Nanobody substitutions against the GfcR protein of Archaeoglobus fulgidus

The target is the transcriptional regulator GfcR from Archaeoglobus fulgidus, possibly one domain of it: MTKIETLVERARRLKEKGLTTEEIADELNVSRETALWLITRVGETPPSDIYVEWRELTKPSRLRLVAMAMADMIVSEVKEDIEVVVGIATSGIPLAAMVAEELGCEFTIYYPRKFKTDEEKPKGGILSENFARVSGKKCAIVDDITSTGRSIKEAIEVIEANDGKAVCAAVIVNKRGGNEIEGIPLLSMLKILRI

The starting nanobody, numbered straight along the chain like the target: QVQLQESGGGLVQAGGSLRLSCAASGTISKQNAMGWYRQAPGKEREFVATITSRGRTIYADSVKGRFTISRDNAKNTVYLQMNSLKPEDTAVYYCAVLRLFSYVPVSGVDYWGQGTQVTVSS

Modelled complex:
């Protein structure tokens, strides 16, 4: 099975589970246009896009090394002590726990809204009630890959609505571009630049 | 302002041991490392060992297995136990406070001590 055929199958399964095209794009870390193409196969060629295969980094011993490097990057760029690490669910959760351990602070989880929102719930996601609270705390947001920055933007807003202070966001791969999001630093180990 | 006070240096015969101590006064970041660097006559200052506030340690290859770094976070004090000392270990040993790093070039150190002389005779 080719890598494209595997992505097509994953996109179709997510569609069957009720995710919107945009939610599928976020889950697969591809553009909305790429997600639509994967679901429908309409058009002669796929859109120009980059899929980041990062499975080799998910082994815990390797992910710990990545988390150590990310913690170092945060401390080097941010002058304030970090009190809570906020992981973007789902892929950011293990990373957030390991970064928080390295920094000697607590962590929590931000759950983006990834289901249809046509009648039941507010559009934004939620902070977990089962982990650290953000009220009165300086927070670093972490995720593995960002394409649009939407989940990070939403997490900043929810942290601040809960009387926390988002002081930075950090990712392994930045497909969005830029070094700033919502007035705070967006720190990246790798940047994807279109040339 | 942070001040670093080293103690424990001196003269020792090859094969001997020394224990260096360094206490930091003042306010330091909770997300820090403390460490030891050394400078032999005519040489550049070089990394010896660091320990983060979480207890993660890194050693220079030349001292691995012979030196042990430890710290007391409540006292902001770092220690270097130096065993099996060699004449090549002769240097001024400097205490350092730095950001959270596994290894840091000299330029990344936020605060230096005044240094303590260690001399290892044959």

The structures and outcomes here are computed, not measured: each effect comes from comparing how favorably a structure prediction model rates the interface with and without the change.

What happens to the starting nanobody, the first parent sequence, when R56K in CDR2 is combined with R99E + L100Y in CDR3?

Prediction: this mutant binds worse than the parent sequence. In the parent, R56 forms a salt bridge with the target's E102 and packs against M68, although it also lies near the like-charged R64. R99 uses its side chain to hydrogen-bond the backbone of V75, and it packs on V75 and K79. L100 rests against V75, E102 and L103. The mutant's own placement is too uncertain to say what replaces these contacts. One inference is that tyrosine, larger and more polar than leucine, suits the space at position 100 less well, but three substitutions change together and none can be singled out. The parent sequence stays.

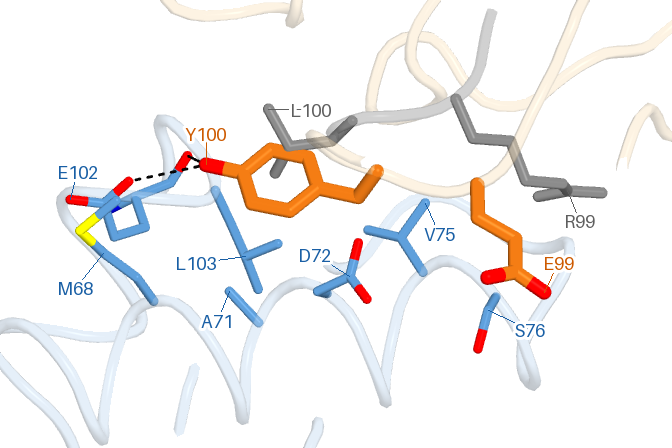
Close-up of L100Y and R99E, with the old side chains gray, the new ones orange, and target residues including V75, E102 and L103 blue. Throughout, dashed lines are the polar contacts of just the one model drawn; the text follows the consensus of the predictions, so the two can differ.

Now take one substitution in each of two loops, R54G in CDR2 and F101P in CDR3. Does the pair help or hurt?

Prediction: the mutant ranks lower than the parent sequence. Before the change, R54 makes a salt bridge with the target's E101, hydrogen-bonds that residue's backbone through its side chain, and packs on G104. F101 packs on D72. Again the mutant's pose is not reliable enough to read new contacts. Proline is a smaller side chain than phenylalanine, so a plausible inference is that it covers less of the target near D72. The loss of R54's charge could matter too, and this mutant cannot separate the two. The starting sequence remains the parent.

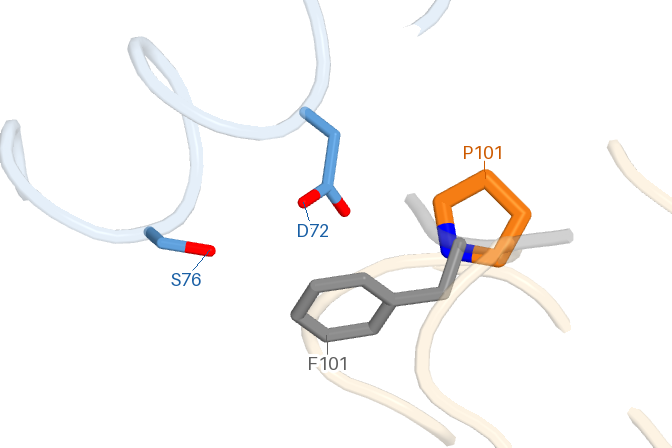
Close-up of F101P laid onto the earlier design's pose, near the target's D72 and S76.

What if position 99 becomes greasy instead of charged, with R99I + L100Y?

Prediction: this pair is expected to destabilize the complex. R99 gives the parent a side-chain hydrogen bond to the backbone of the target's V75, and isoleucine has no polar group with which to make one. That is the likeliest reason, by inference, though L100Y changes at the same time and the mutant's pose is not trustworthy enough to show the new arrangement. The parent sequence is unchanged.

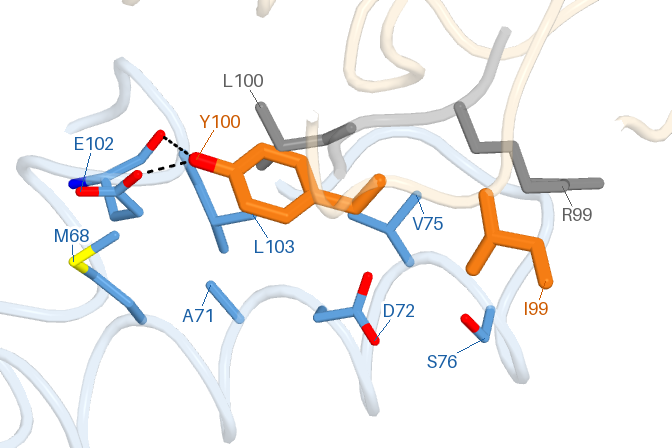
Close-up of L100Y and R99I, with target residues including V75, E102 and L103.

Suppose R54G returns, this time beside F101L. What does leucine do at position 101?

Prediction: the mutant binds better than the parent sequence. G54 gives up the arginine's salt bridge with the target's E101, but its backbone now hydrogen-bonds the backbone of E102. L101 packs on A71, D72, V75 and E102, where F101 touched only D72, and its backbone hydrogen-bonds D72. Nearby, S53 gains a side-chain hydrogen bond to the backbone of L103, and L100 packs on D72. The inference is that leucine's nonpolar side chain suits A71 and V75. Since R54G is also present in the F101P mutant, the comparison isolates one point: beside G54, leucine is predicted to serve better than proline. It does not show which half of this pair improves on the start. R54G + F101L is carried forward as the new parent sequence.

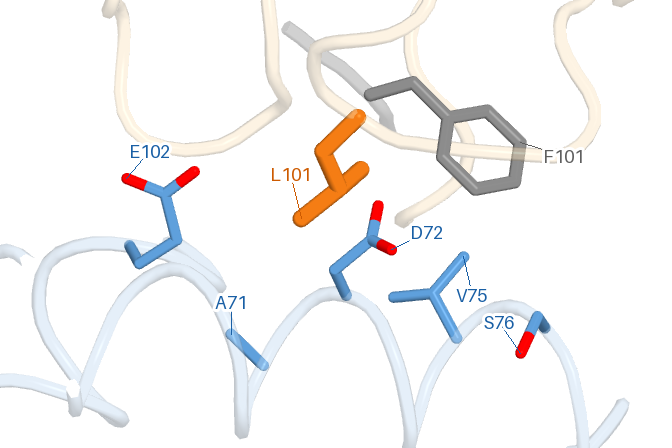
Close-up of F101L, with the target's A71, D72, V75, S76 and E102.

Two neighbors in CDR1 come next: Q31N + N32K. One shortens a side chain, the other lengthens one and adds a positive charge. What follows?

Prediction: the pair is expected to stabilize the complex. Q31 hydrogen-bonds the backbone of the target's I82 and L103 through its side chain and packs on D81, I82 and L103. N31 keeps both hydrogen bonds but packs only on I82. At the next position, N32 merely grazes V75, whereas K32 packs on it. By inference, the longer lysine simply reaches further, though the credit belongs to the pair. Both substitutions join the parent sequence.

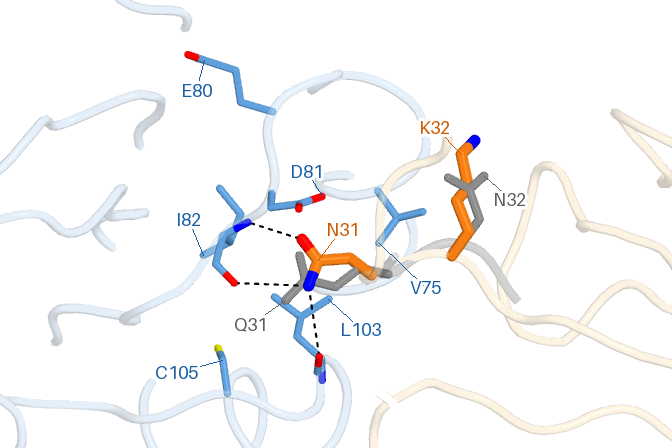
Close-up of Q31N and N32K, with target residues including V75, D81, I82 and L103.

How does the parent respond to G54R + R56H, which puts arginine back at position 54 and takes it away from position 56?

Prediction: the mutant ranks lower. R56 in the parent packs on the target's M68 and forms a salt bridge with E102; H56 holds no steady contact. R54 packs on G104 and C105 but does not recover its old salt bridge with E101. The whole pose shifts: R99 gains a salt bridge with D72, while S53 loses its bond to the backbone of L103 and L101 loses its backbone hydrogen bond to D72. Histidine is shorter than arginine and usually carries less positive charge, which may explain the lost partnership with E102. The parent sequence stays.

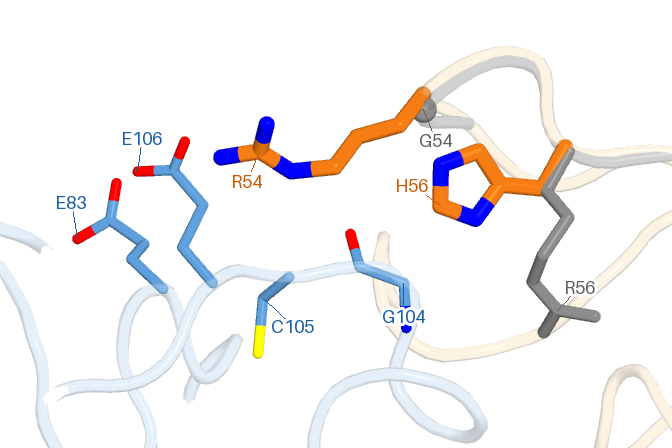
Close-up of G54R and R56H, with the old binder laid onto the new pose and the target's E83, G104, C105 and E106.

Can a long, charged residue in CDR1 do more than a serine? Consider S29R, joined by L101P in CDR3.

Prediction: the combination is modelled as binding worse than the parent sequence, despite a rich set of new contacts at position 29. S29 has one hydrogen bond, to the target's D81. R29 forms a salt bridge with D81, packs on K79, and hydrogen-bonds the backbone of V75, V78, K79 and E80 through its side chain. But P101 only brushes E102, losing L101's packing on A71, D72 and V75 and its backbone hydrogen bond to D72. The pose moves, and R56 loses both M68 and E102. A reasonable inference is that the smaller proline fills this site poorly; whether S29R alone would help remains open. Nothing is carried forward.

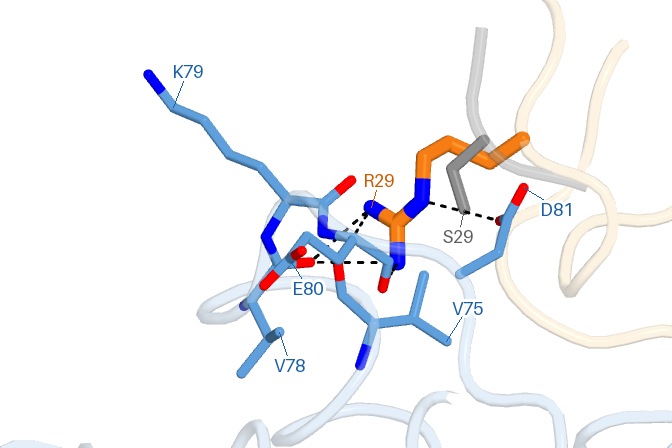
Close-up of S29R, with the target's V75, V78, K79, E80 and D81.

What about lysine at the same CDR1 position, in a triple mutant, S29K + T52S + L100A?

Prediction: this one also ranks below the parent sequence. K29 hydrogen-bonds the backbone of the target's V75 and V78 through its side chain and packs on K79 and D81. S52, like T52, barely meets E102. L100 packs on D72, while A100 makes only faint contact with D72 and S76, and K32 loses its packing on V75. Alanine's small side chain probably leaves position 100 underfilled, although the three changes are not separated. The parent sequence holds.

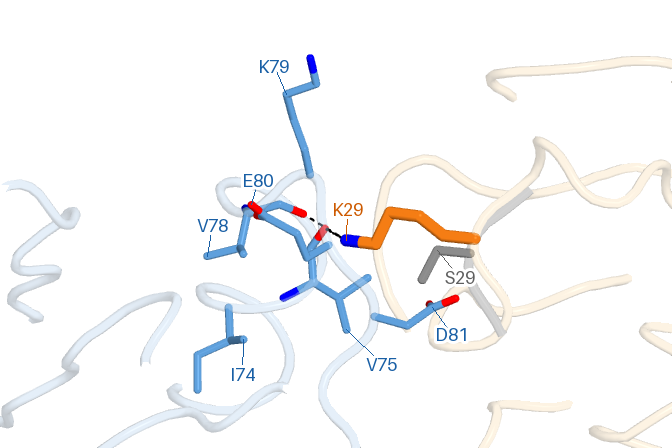
Close-up of S29K, with target residues including V75, V78, K79 and D81.

Arginine at position 54 can be asked about again with a different partner: G54R + R99N. Does the outcome change with the company?

Prediction: the mutant is expected to bind worse than the parent sequence. The contacts alone do not make this obvious. R54 regains a salt bridge with the target's E101 and packs on E101 and E102, and N99 packs on D72, V75 and S76, where R99 barely touches the target. Against that, L101 gives up A71, V75 and E102 for M68, and R54 sits close to the like-charged R64. That repulsion is a possible cost, offered only as an inference. G54 and R99 remain in the parent.

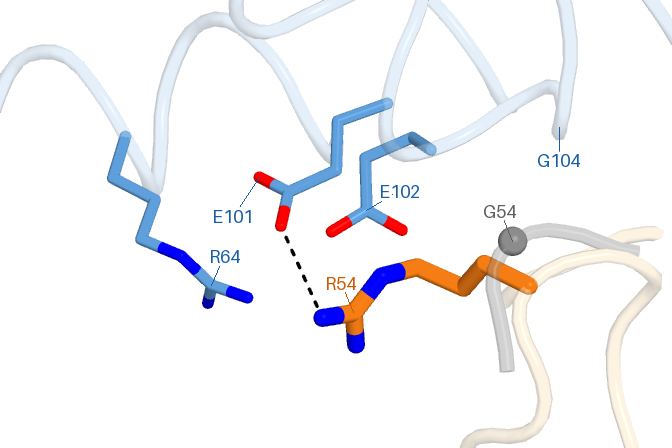
Close-up of G54R, with the target's R64, E101, E102 and G104.

Next, an aromatic residue in CDR1 and an acid in CDR2: S29Y + G54E. How do they fare?

Prediction: the pair ranks far lower than the parent sequence. Y29 packs on the target's D81 but loses the hydrogen bond that S29 makes there. E54 finds no steady contact, and G54's backbone bond with E102 disappears. The pose shifts, bringing R56 a salt bridge with E101 and R99 one with D72, yet K30 loses its backbone hydrogen bond to D81 and K32 its packing on V75. The clearest inference concerns charge: a negative residue at position 54 is poorly matched to a surface bearing E101 and E102. The parent sequence is kept.

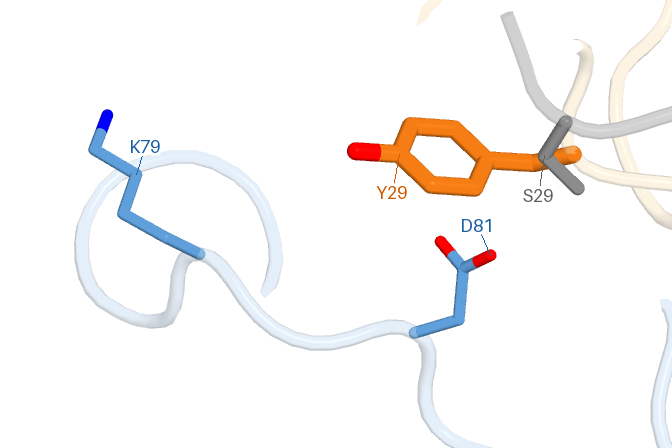
Close-up of S29Y, with the old binder laid onto the new pose and the target's K79 and D81.

If the acid goes in CDR1 instead, and position 54 takes a small polar residue, we have S29D + G54S. Is that gentler?

Prediction: no, the pair is expected to destabilize the complex by a large margin. S29 hydrogen-bonds the target's D81, and G54's backbone bonds with that of E102. The mutant's pose is too uncertain to show what becomes of either. Aspartate at position 29 would bring a negative charge toward the negative D81, so repulsion is a fair inference. What G54S contributes cannot be told from this pair. The parent sequence does not change.

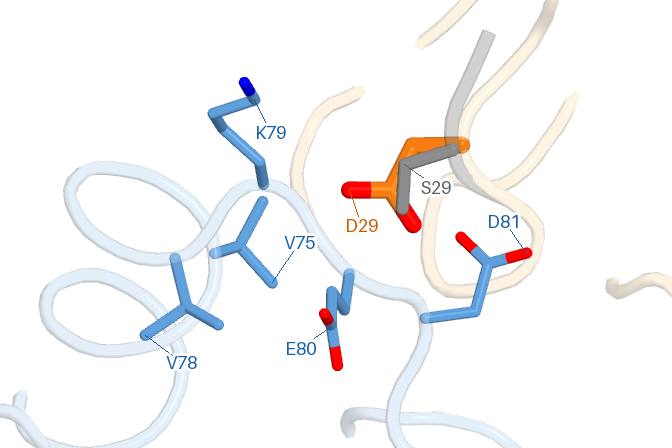
Close-up of S29D, with the target's V75, V78, K79, E80 and D81.

G54S now appears in other company, with T52S beside it in CDR2 and L101F in CDR3. What does the trio T52S + G54S + L101F do?

Prediction: the mutant is modelled as a better binder than the parent sequence. The contacts are mixed and do not plainly explain why. S52 has no steady contact, S54 trades the backbone bond with the target's E102 for packing on G104, and F101 only skims E101 and E102, where L101 packs on four residues. The pose shifts, however: K30 now packs on D81, N31 packs on L103, and R56 moves its salt bridge from E102 to E101. The gain may lie in this overall rearrangement, and no single substitution earns the credit. All three become part of the parent sequence, which has phenylalanine at 101 again.

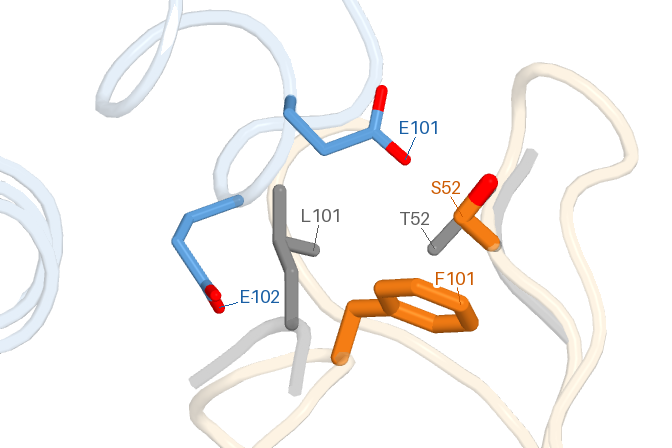
Close-up of L101F and T52S, with the old binder laid onto the new pose and the target's E101 and E102.

Can residues that never meet the target matter? Take A33G in CDR1 with V106P in CDR3.

Prediction: the pair is expected to stabilize the complex. Neither position has a steady target contact before or after. The one listed gain is elsewhere, where N31 now packs on the target's D81. The contacts therefore do not account for the result; an effect on the shape of the nanobody's own loops is possible, but that is only an inference. A33G + V106P enters the parent sequence.

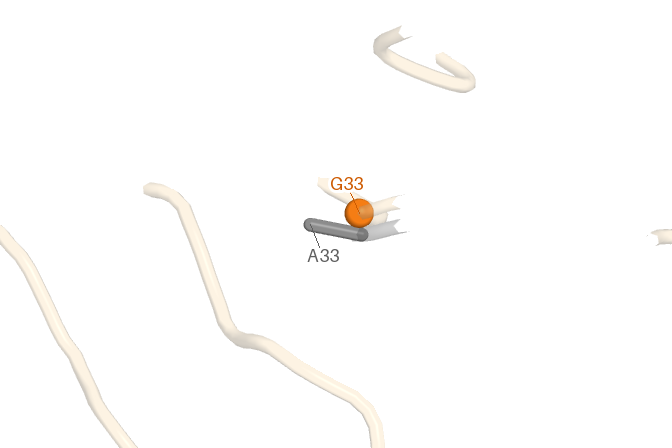
Close-up of A33G, with no target residue close enough to be drawn.

What if position 33 returns to alanine while CDR3 gains a charge, as G33A + S102R?

Prediction: the mutant ranks far below the parent sequence. S102 hydrogen-bonds the target's R64 and E102 through its side chain and E102 again through its backbone. R102 instead makes a salt bridge with E101 and packs on E101 and E102, but lies near R64. S52 and S54 gain hydrogen bonds to the backbone of G104, while N31 loses its contacts with L103 and K32 its packing on V75. Like charges at R102 and R64 are a likely part of the trouble, by inference, though G33A may contribute. The parent sequence stays.

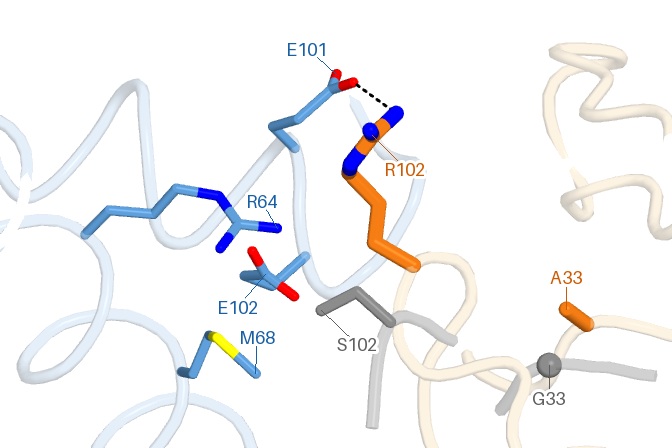
Close-up of S102R and G33A, with the target's R64, M68, E101 and E102.

And how are two large aromatic residues received, with S53W in CDR2 and R99Y in CDR3?

Prediction: the pair is expected to bind far worse than the parent sequence. S53 hydrogen-bonds the backbone of the target's G104 through its side chain; W53 has no steady contact. R99 forms a salt bridge with D72 in this parent, while Y99 barely touches D72, V75 and S76. S102 also loses its hydrogen bond to R64. Tyrosine is neutral, so by inference it cannot replace arginine's charge pairing with D72, although S53W changes at the same time. The parent sequence is not replaced.

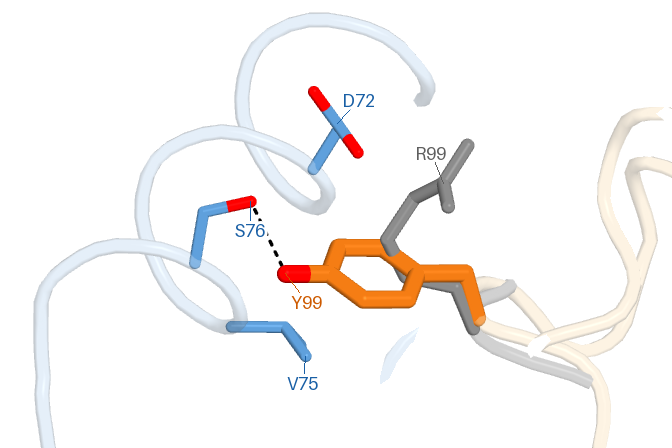
Close-up of R99Y, with the target's D72, V75 and S76.

The overall best is therefore the mutant that adds A33G + V106P. Against the starting nanobody it carries Q31N + N32K + A33G + T52S + R54S + V106P, and it is predicted to bind far better: QVQLQESGGGLVQAGGSLRLSCAASGTISKNKGMGWYRQAPGKEREFVATISSSGRTIYADSVKGRFTISRDNAKNTVYLQMNSLKPEDTAVYYCAVLRLFSYVPPSGVDYWGQGTQVTVSS

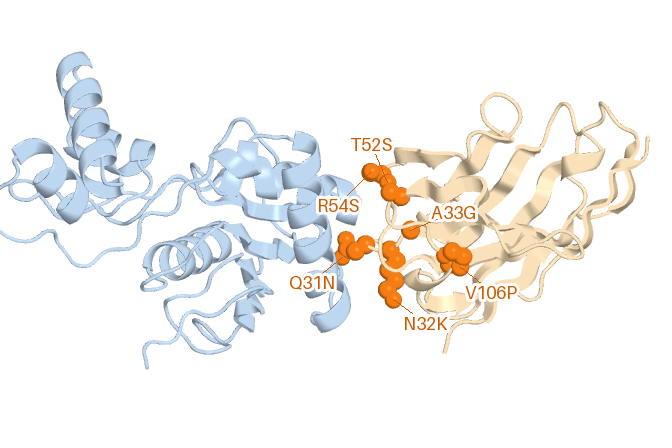
The whole final complex, with the target pale blue, the binder pale orange, and the side chains that differ from the start shown as orange spheres.

What does this target want from a binder? The predictions favor small polar residues and well-placed positive charge against its acidic patches. In CDR1, S29 hydrogen-bonds the target's D81; arginine, lysine, tyrosine and aspartate there all appear in lower-ranked mutants, always with other changes. N31 reaches the backbone of I82 and L103, and K32 packs on V75.

In CDR2, R56 pairs with E101 in the final design, and neither lysine nor histidine appears in a mutant that improves. Position 54 favors something small and neutral: glycine and serine both occur in improved sequences, though serine also occurs in a poor one beside S29D, while the returns to arginine and the change to glutamate all rank lower. S53 bonds the backbone of G104, and the one mutant with tryptophan there does badly.

In CDR3, R99 pairs with D72, and glutamate, isoleucine, asparagine and tyrosine all sit in lower-ranked mutants. L100 packs on M68, A71, D72 and E102; tyrosine and alanine are both disfavored in combination, which hints that a mid-sized nonpolar residue fits. Position 101 accepts leucine or phenylalanine, but both proline mutants rank lower. S102 bonds R64 and E102, a place where an added arginine risks repulsion from R64.

The predictions thus advise against acids facing D81, E101 and E102, and against trusting a longer contact list by itself. Because nearly every substitution is modelled in company, most of these preferences are leads to test one at a time.